Student: A proline sits beside an isoleucine on the surface of bacterial D-ribose pyranase, forming a nonpolar patch with charged neighbours. This protein is the target, and its sequence is: MLNGMSKILTGDLLKILCDMGHGDEIIIADANFPADSIATRLYRLPGLDVSTVLEAIKPIFPVDVKYSEKPAAVMDMTDSDKASGMQPPQTWGDFEGILKTEYPELVMAKLERYEFYERAKKAYAVIQTGEERIYGNLLLVKGVVL

The starting design is a 65-residue minibinder that meets it with two helices: SHREALLALLKRALETAQQMKEAAEEYEREAERTGSREAREEARIFQRAYEMLSRRYRVRLEALQ

This is the structural model for those sequences.
């Protein structure tokens, strides 16, 4: 086993991330996301929040800022939540802060709930975390390593 | 500063790459010792990760220093 290495980047997770091709998508999902019914490949990290998982994954996952129009996306708040005055979820700020260190011009698209589910059904994998905050779902498009 | 944050990101990524390389070597030794196909597959996975991280980040770190 790996000495001093984070247990997050297991061989199984690395195989998923490394086997993804240019343009393949992953979902990093909160605990409430319906991953069992949606995912083609499902990897579970129930003891970790989305920020911890994104930080661990991002070195091995180049984001397709050069060739994809919307290489990062979140699941948008429902119309009902917006009408009730819900503020932008904290999870979105966490994603943005983590991603903008390497990708300062990146803007996350906001996909309507069922559109997000349809994208997730086509994604290469869903990484389901133990994130208990709602709206903790991020889609990323894998770029090329140049 | 943004430059300092990027440098920290690159250094951490290369530390992760070194850990992947060490894991690949450990699994390769296990595969040689035991004949395990599973250990050989693990070695290949970690080696791929090491090579990708190295390619992605090493030149960028050197360019900033």
């Amino acid at each position: 086993m790996l000495n001093g290495m984070s247990k997050i980047l297991t061989g199984d997770l690395l195989k998923i991330l490394c086997d993804m091709g240019h343009g393949d998508e992953i979902i990093i999902a909160d605990a409430n996301f319906p991953a069992d019914s949606i995912a083609t490949r499902l990897y579970r990290l129930p003891g970790l929040d989305v920020s911890t998982v994104l930080e661990a994954i991002k070195p091995i996952f180049p984001v397709d800022v050069k060739y994809s129009e919307k290489p990062a996306a979140v699941m948008d708040m429902t119309d009902s939540d917006k009408a009730s005055g819900m503020q932008p979820p904290q999870t979105w700020g966490d994603f943005e802060g983590i991603l903008k260190t390497e990708y300062p011009e990146l803007v996350m698209a906001k996909l309507e709930r069922y559109e997000f589910y349809e994208r997730a059904k086509k994604a290469y994998a869903v990484i389901q975390t133990g994130e208990e905050r709602i709206y903790g779902n991020l889609l990323l498009v894998k770029g090329v390593v140049l | 500063s943004h430059r300092e944050a990027l440098l920290a990101l690159l250094k951490r990524a290369l530390e992760t790459a070194q850990q992947m390389k060490e894991a690949a070597e450990e699994y390769e030794r296990e595969a040689e010792r035991t004949g395990s196909r599973e250990a050989r597959e693990e070695a290949r996975i970690f080696q791929r990760a090491y090579e990708m991280l190295s390619r992605r980040y090493r030149v960028r770190l050197e360019a900033l220093q």

What kind of evidence is there for its variants?

Tutor: All the structures and binding outcomes are computational estimates, and none has been measured. Each variant is made from the running best and compared with it.

Student: Binder Arg55, on the second helix, rests against target Val145. What does Arg55Val do?

Tutor: It is predicted to weaken binding greatly, so the starting design stays. The variant cannot be placed reliably on the target. Valine is short and favors helices less than arginine does, so lost reach or a less stable helix may be responsible.

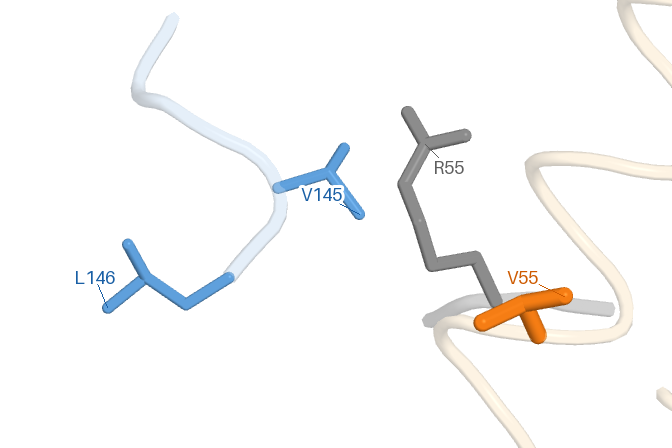
Arg55Val is overlaid on the earlier pose near target Val145 and Leu146, with the old side chain gray, the new one orange and target residues blue. Dashes in these pictures mark polar contacts in a single prediction; the description keeps to bonds found in a majority of the models.

Student: On the first helix, binder Ala13 only grazes target Pro59. How does Ala13Met fare?

Tutor: The modelled interface improves, and this becomes the running best. Met13 lies against the proline ring, probably filling space that a methyl group cannot. Binder Arg12 also gains a salt bridge and a backbone hydrogen bond with target Glu55, though it nears the like charge of target Lys58. Some packing is lost elsewhere, including that of binder Tyr57 on Pro59.

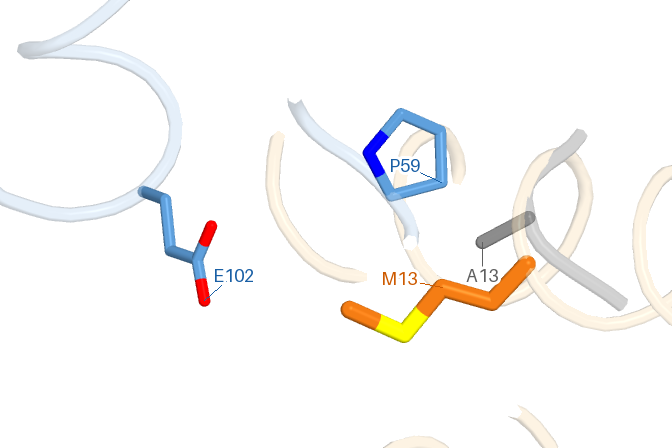
Ala13Met is shown with target Pro59 and Glu102.

Student: What about Gln19Asn/Glu42Ala/Met52Leu? Binder Gln19 brushes target Leu2 and Ser6, Glu42 just reaches target Gly11, and Met52 sits against target Cys18.

Tutor: Predicted affinity is much lower, and the edits are dropped. Asn19 hydrogen-bonds to the backbone of target Gly4, Ala42 has no lasting contact, and Leu52 meets target Ile60 and Val145. Binder Arg56 loses its hydrogen bond to target Tyr103. With three simultaneous edits, none can be singled out.

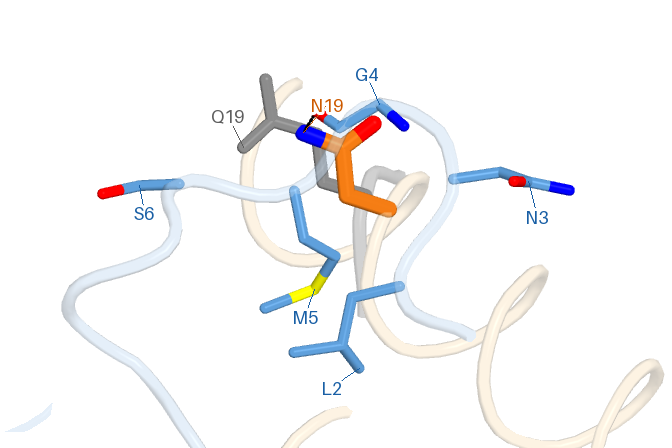
Gln19Asn appears beside the target stretch from Leu2 to Ser6.

Student: Binder Leu9 contacts target Lys58 and Glu102, Glu26 skims target Met1, and Arg55 leans on target Val145. What follows from Leu9Ala/Glu26Asn/Arg55Lys?

Tutor: That variant underperforms in silico and is set aside. Ala9 keeps Glu102 but loses Lys58, Asn26 has no stable partner, and Lys55 still reaches Val145. Binder Arg56 also stops packing against target Pro59. Thinner packing in this region is a plausible cause.

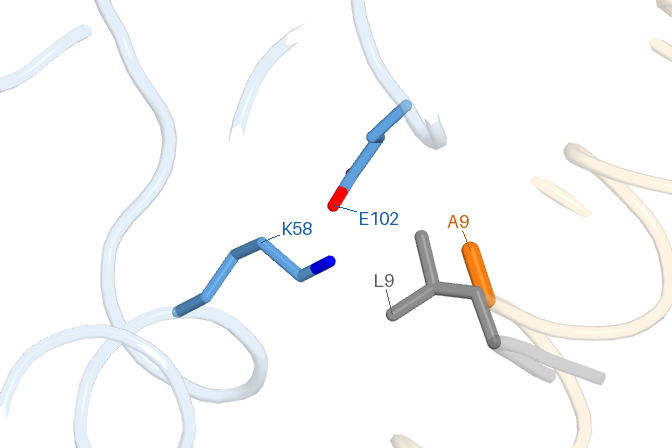
Leu9Ala is drawn with target Lys58 and Glu102.

Student: And Arg12Leu/Met20Tyr/Phe46Tyr? Binder Arg12 pairs with target Glu55, Met20 touches target Leu9 and Leu14, and Phe46 covers target Gly11 and Leu14.

Tutor: The modelled interface deteriorates sharply, so the running best stands. Leu12 touches target Leu2 in place of the salt bridge, Tyr20 hardly reaches target Leu9, and Tyr46 keeps only Leu14. Binder His2 and Leu9 lose their packing too. Removing a charge pair could hurt, as could bringing hydroxyl groups to a nonpolar patch, but the effects are not separable.

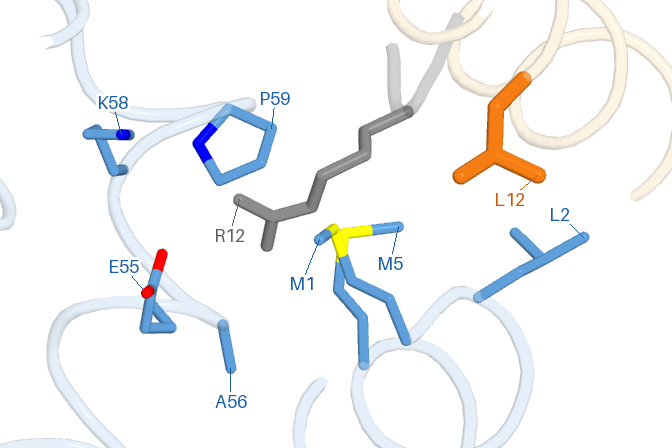
Arg12Leu is shown among target residues including Leu2, Glu55, Lys58 and Pro59.

Student: With binder Met52 against target Cys18, what does Met52Phe do alone?

Tutor: It is expected to reduce affinity severely and is not kept. No dependable bound arrangement emerges, so there are no new contacts to explain the result. The rigid ring may be hard to accommodate in this particular design.

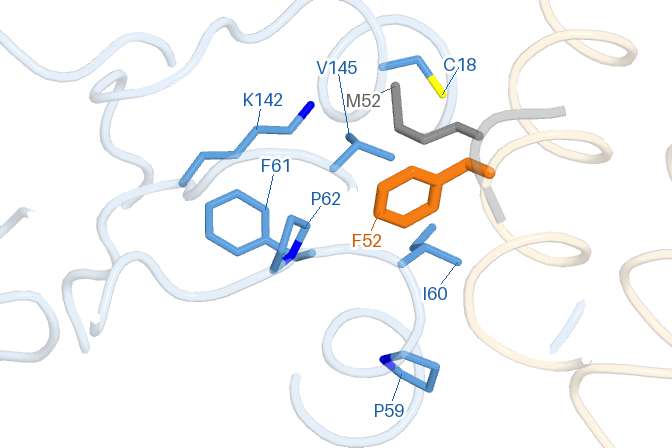
Met52Phe is seen with target residues including Cys18, Ile60, Pro62 and Val145.

Student: Binder Ala5 touches target Thr101, Met20 lies on target Leu9 and Leu14, and Arg60 forms a salt bridge with target Glu102. How does Ala5Asn/Met20Phe/Arg60His compare?

Tutor: It outperforms the running best in silico, and all three edits are carried forward with Met13. The partners stay the same: Asn5 meets Thr101, Phe20 covers both leucines, and His60 packs against Glu102 with a hydrogen bond replacing the salt bridge. A broad nonpolar ring may suit the leucines, but the gain belongs to the three edits together.

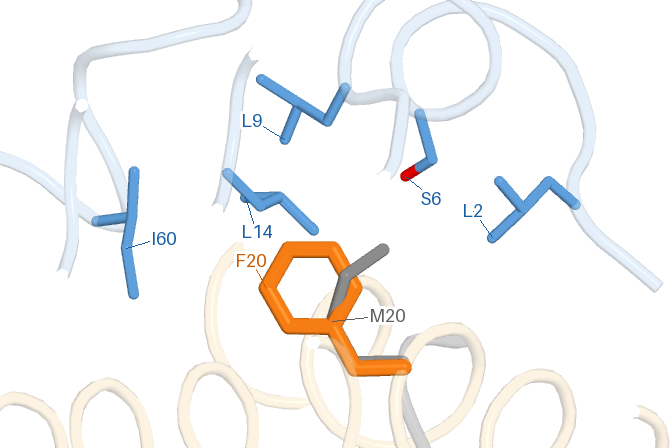
Met20Phe is pictured with target Leu2, Ser6, Leu9, Leu14 and Ile60.

Student: Binder Arg56 hydrogen-bonds to the target backbone at Lys58 and Pro59, lies along target Pro59, Ile60 and Pro62, and pairs with target Glu102. What happens with Arg56Ser?

Tutor: Predicted affinity is far lower, so arginine stays. Ser56 loses all those contacts and only brushes target Val145. Serine is probably too short to span this surface, although this edit cannot distinguish lost packing from lost polar bonds.

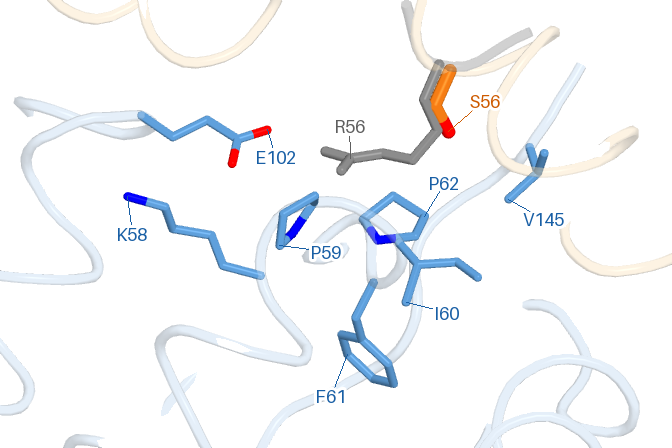
Arg56Ser is shown with target Lys58 through Pro62, Glu102 and Val145.

Student: Binder Glu26 now has no consistent contact with the target. Does Glu26Asn matter?

Tutor: Predicted affinity is essentially unchanged, and the edit is not adopted. Asn26 finds no partner either. This suggests that the earlier loss with Leu9Ala/Glu26Asn/Arg55Lys comes from the other edits, though the background differs.

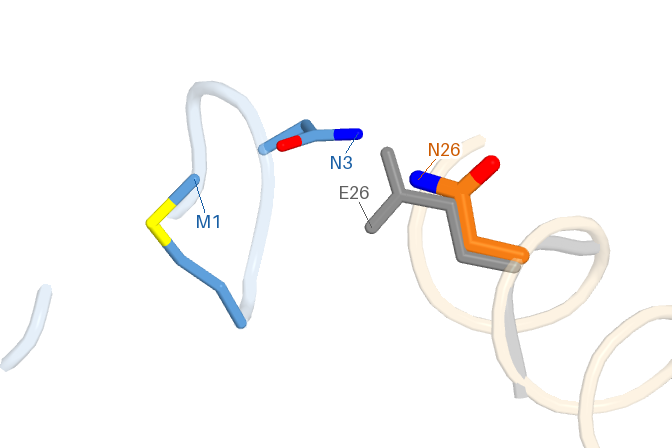
Glu26Asn appears with target Met1 and Asn3.

Student: In the current running best, binder Met52 touches target Cys18, Ile60 and Val145. What does Met52Phe do here?

Tutor: It performs about equally in silico, and methionine is retained. Phe52 lies against target Ile60, Pro62 and Val145, so it may simply trade one nonpolar contact for another. The same edit is very costly in the earlier design, which shows that a predicted outcome can depend on the rest of the binder.

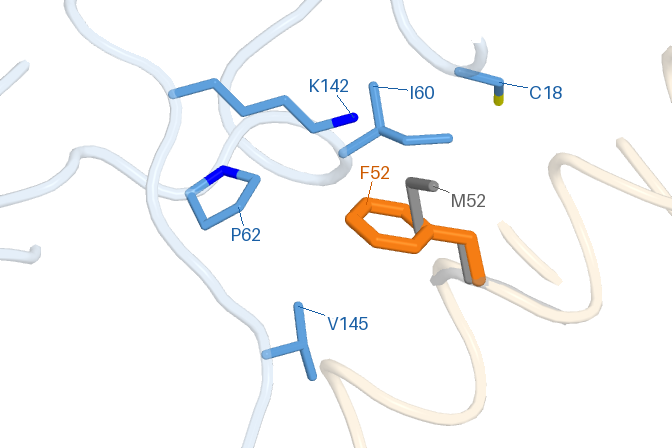
Met52Phe is drawn with target Cys18, Ile60, Pro62, Lys142 and Val145.

Student: Binder Phe46 spans target Gly11 and Leu14. What is expected of Phe46Leu?

Tutor: It is predicted to weaken binding substantially and is discarded. Leu46 holds Leu14 but loses Gly11, and new contacts from binder Gln19 and Phe20 near the target's amino terminus do not compensate. Glycine leaves the helix backbone exposed, and a flat ring probably covers that spot better than a smaller, branched side chain.

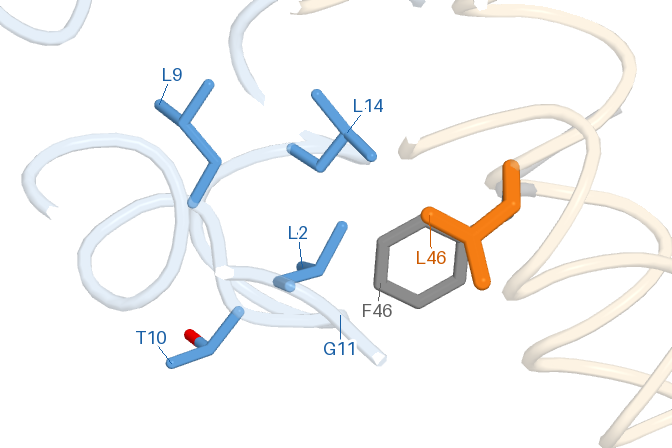
Phe46Leu is shown with target Leu2, Leu9, Thr10, Gly11 and Leu14.

Student: How about Glu26Pro, at that first-helix binder position with no regular target partner?

Tutor: The modelled interface is about as good as before, and the running best stays. Pro26 makes no lasting contact, and binder Glu42 is no longer close to the like charge of target Asp12. Proline often disrupts helices, so this apparent tolerance is no assurance about folding.

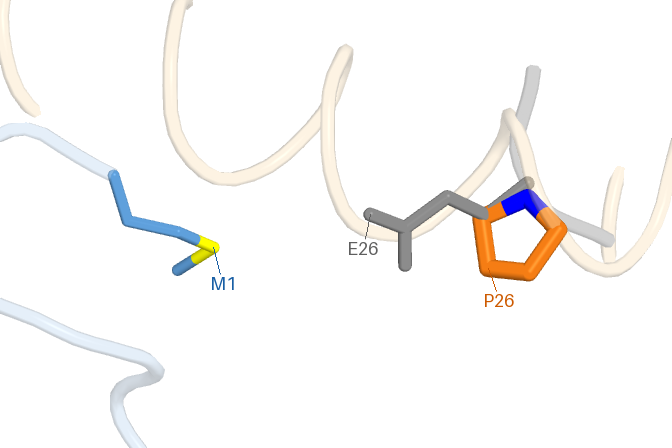
Glu26Pro is pictured with target Met1.

Student: And Glu26Asp, which shortens the same unengaged binder side chain while keeping its charge?

Tutor: Expected affinity holds level, so glutamate remains. Asp26 also stays unengaged. Elsewhere, binder Arg55 gains a hydrogen bond to the backbone of target Val145, while binder Arg44 approaches the positive target Lys15. Position 26 seems to contribute little to the interface.

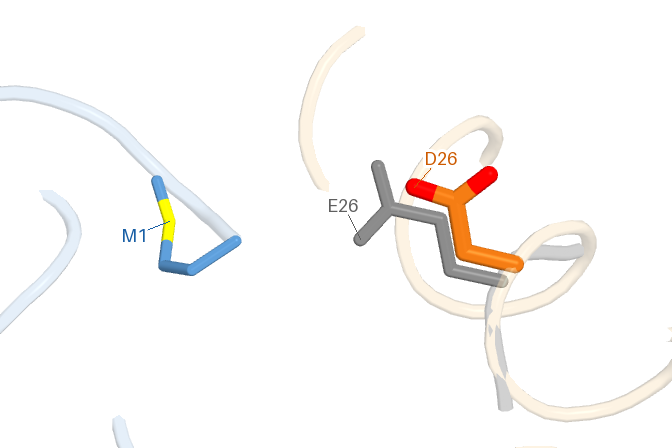
Target Met1 is drawn alongside Glu26Asp.

Student: Binder Arg12 engages target Glu55 and Pro59, Gln19 hydrogen-bonds to target Ser6, and Ile45 contacts target Gly11, Leu14 and Lys15. What does Arg12Thr/Gln19Met/Ile45Leu give?

Tutor: It is expected to reduce affinity and is not carried forward. Thr12 loses Glu55 and scarcely meets Pro59, while Met19 touches target Met5 and Ser6 without the hydrogen bond. Leu45 shifts from Gly11 toward target Cys18, and binder Phe46 loses Gly11 as well. Either the missing polar bonds or the uncovered glycine could account for it.

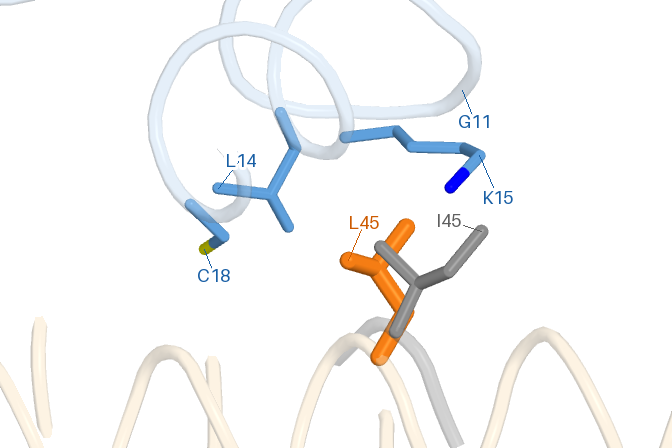
Ile45Leu is shown with target Gly11, Leu14, Lys15 and Cys18.

Student: Consider Ile45Leu/Met52Val/Arg56Trp. Binder Ile45 sits on the target helix around Leu14, Met52 reaches target Cys18, Ile60 and Val145, and Arg56 engages the target's Pro59 region and Glu102. What is the outcome?

Tutor: The variant underperforms by a wide margin in silico, leaving the running best in place. Its position on the target is too uncertain to assign contacts. Reshaping three side chains along one helical face may spoil the fit, but no single edit can take the blame.

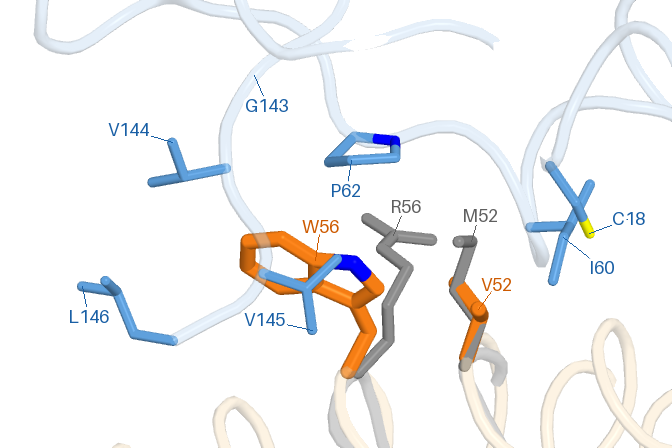
Arg56Trp and Met52Val are overlaid on the earlier pose near target Cys18, Ile60, Pro62 and Val145.

Student: What about Arg56Met alone? The binder arginine offers packing around target Pro59, backbone hydrogen bonds and the salt bridge to target Glu102.

Tutor: Predicted binding is about the same, and arginine is kept. Met56 lies along target Pro59, Ile60, Phe61 and Pro62 with none of those polar bonds, while binder Met52 shifts from target Cys18 to Pro62. Set beside serine, this suggests that a long, flexible side chain covering the patch matters more than its charge.

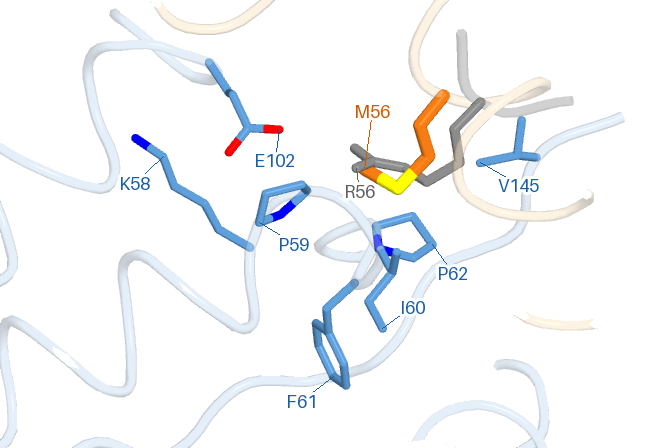
Arg56Met appears with target Lys58 through Pro62, Glu102 and Val145.

Student: Binder Gln19 has its hydrogen bond to target Ser6. How does Gln19Arg do?

Tutor: There is no appreciable change in predicted affinity, so glutamine stays. Arg19 makes only glancing contact with target Leu2, Gly4 and Met5. The bond to Ser6 therefore appears dispensable.

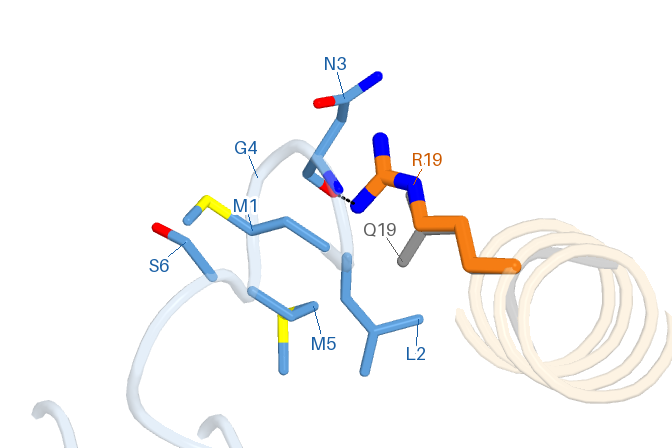
Gln19Arg is seen beside target Met1 through Ser6.

Student: Binder Ala23 has no settled contact, Arg48 forms a salt bridge with target Asp19, and Arg56 holds the target's Pro59 region and Glu102. What comes of Ala23Thr/Arg48Gln/Arg56Lys?

Tutor: It roughly matches the running best in silico and does not replace it. Thr23 grazes target Leu2, and Gln48 trades the salt bridge for packing against target Cys18. Lys56 still pairs with Glu102, hydrogen-bonds to the target backbone at Lys58 and Phe61, and rests on target Phe61 and Pro62. Lysine plausibly supplies the needed length, though the edits could also offset one another.

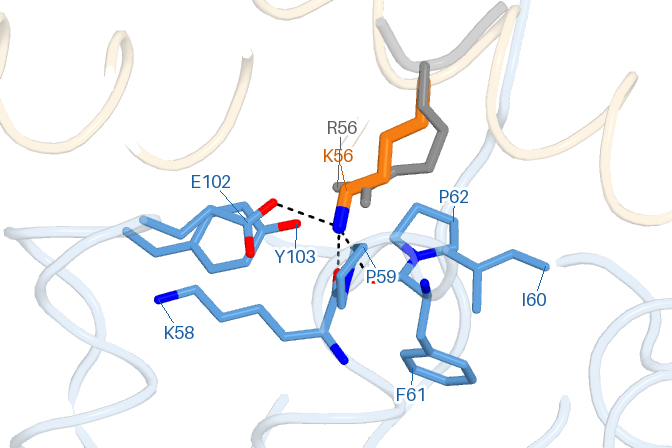
Arg56Lys is drawn with target Lys58 through Pro62, Glu102 and Tyr103.

Student: Binder Glu42 lies near the like-charged target Asp12, Ile45 contacts target Gly11, Leu14 and Lys15, and Ala49 touches Leu14 too. What does Glu42Asp/Ile45Lys/Ala49Leu do?

Tutor: It is predicted to weaken binding drastically and is rejected. No trustworthy complex emerges, so the reasons are speculative. Lys45 would put a positive charge beside target Lys15, and Leu49 might crowd a space suited to alanine.

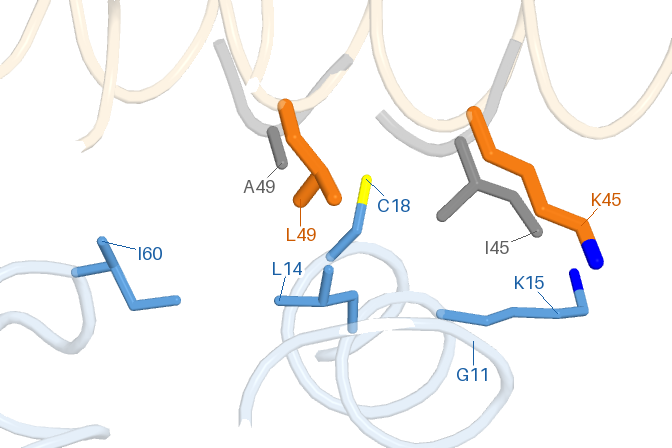
Ile45Lys and Ala49Leu are overlaid on the earlier pose with target Gly11, Leu14, Lys15, Cys18 and Ile60.

Student: Which design is best overall?

Tutor: The one carrying Ala5Asn/Ala13Met/Met20Phe/Arg60His. Its predicted affinity is much higher than that of the starting design, and its interface is modelled with confidence. Its sequence is: SHRENLLALLKRMLETAQQFKEAAEEYEREAERTGSREAREEARIFQRAYEMLSRRYRVHLEALQ

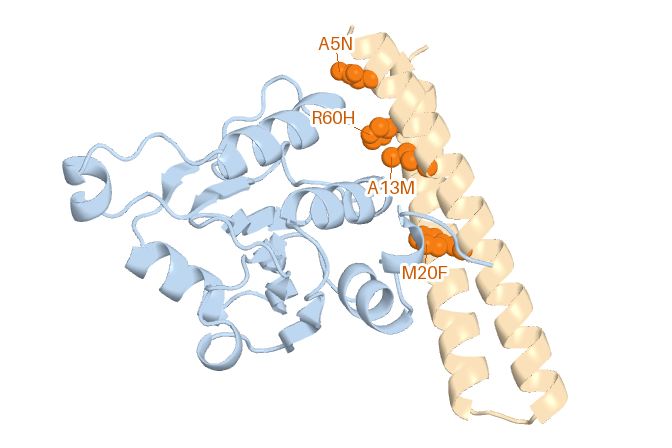
The whole final complex has the target in pale blue and the binder in pale orange, with side chains that differ from the start as orange spheres.

Student: What does this target want from a binder?

Tutor: The predictions favor nonpolar cover over two patches. Around target Pro59, Ile60 and Pro62, they favor methionine over alanine at binder position 13 and a long, flexible side chain at 56, where arginine, methionine and, in a combined variant, lysine all serve. Around target Leu9, Gly11 and Leu14, they favor binder Phe46, accompanied by Phe20, Ile45 and Ala49, although those three are only varied alongside other edits.

At the edges, the favored design keeps binder Arg55 against target Val145, Arg12 paired with target Glu55, and binder Leu9 and His60 on target Glu102. Binder position 26 is permissive, 19 accepts arginine, and methionine is the safer choice at 52, where phenylalanine depends on context. The predictions argue against serine at 56, valine at 55 and leucine at 46, and, less directly, against adding hydroxyl groups, charge or extra bulk at 49 where the binder meets target Leu14.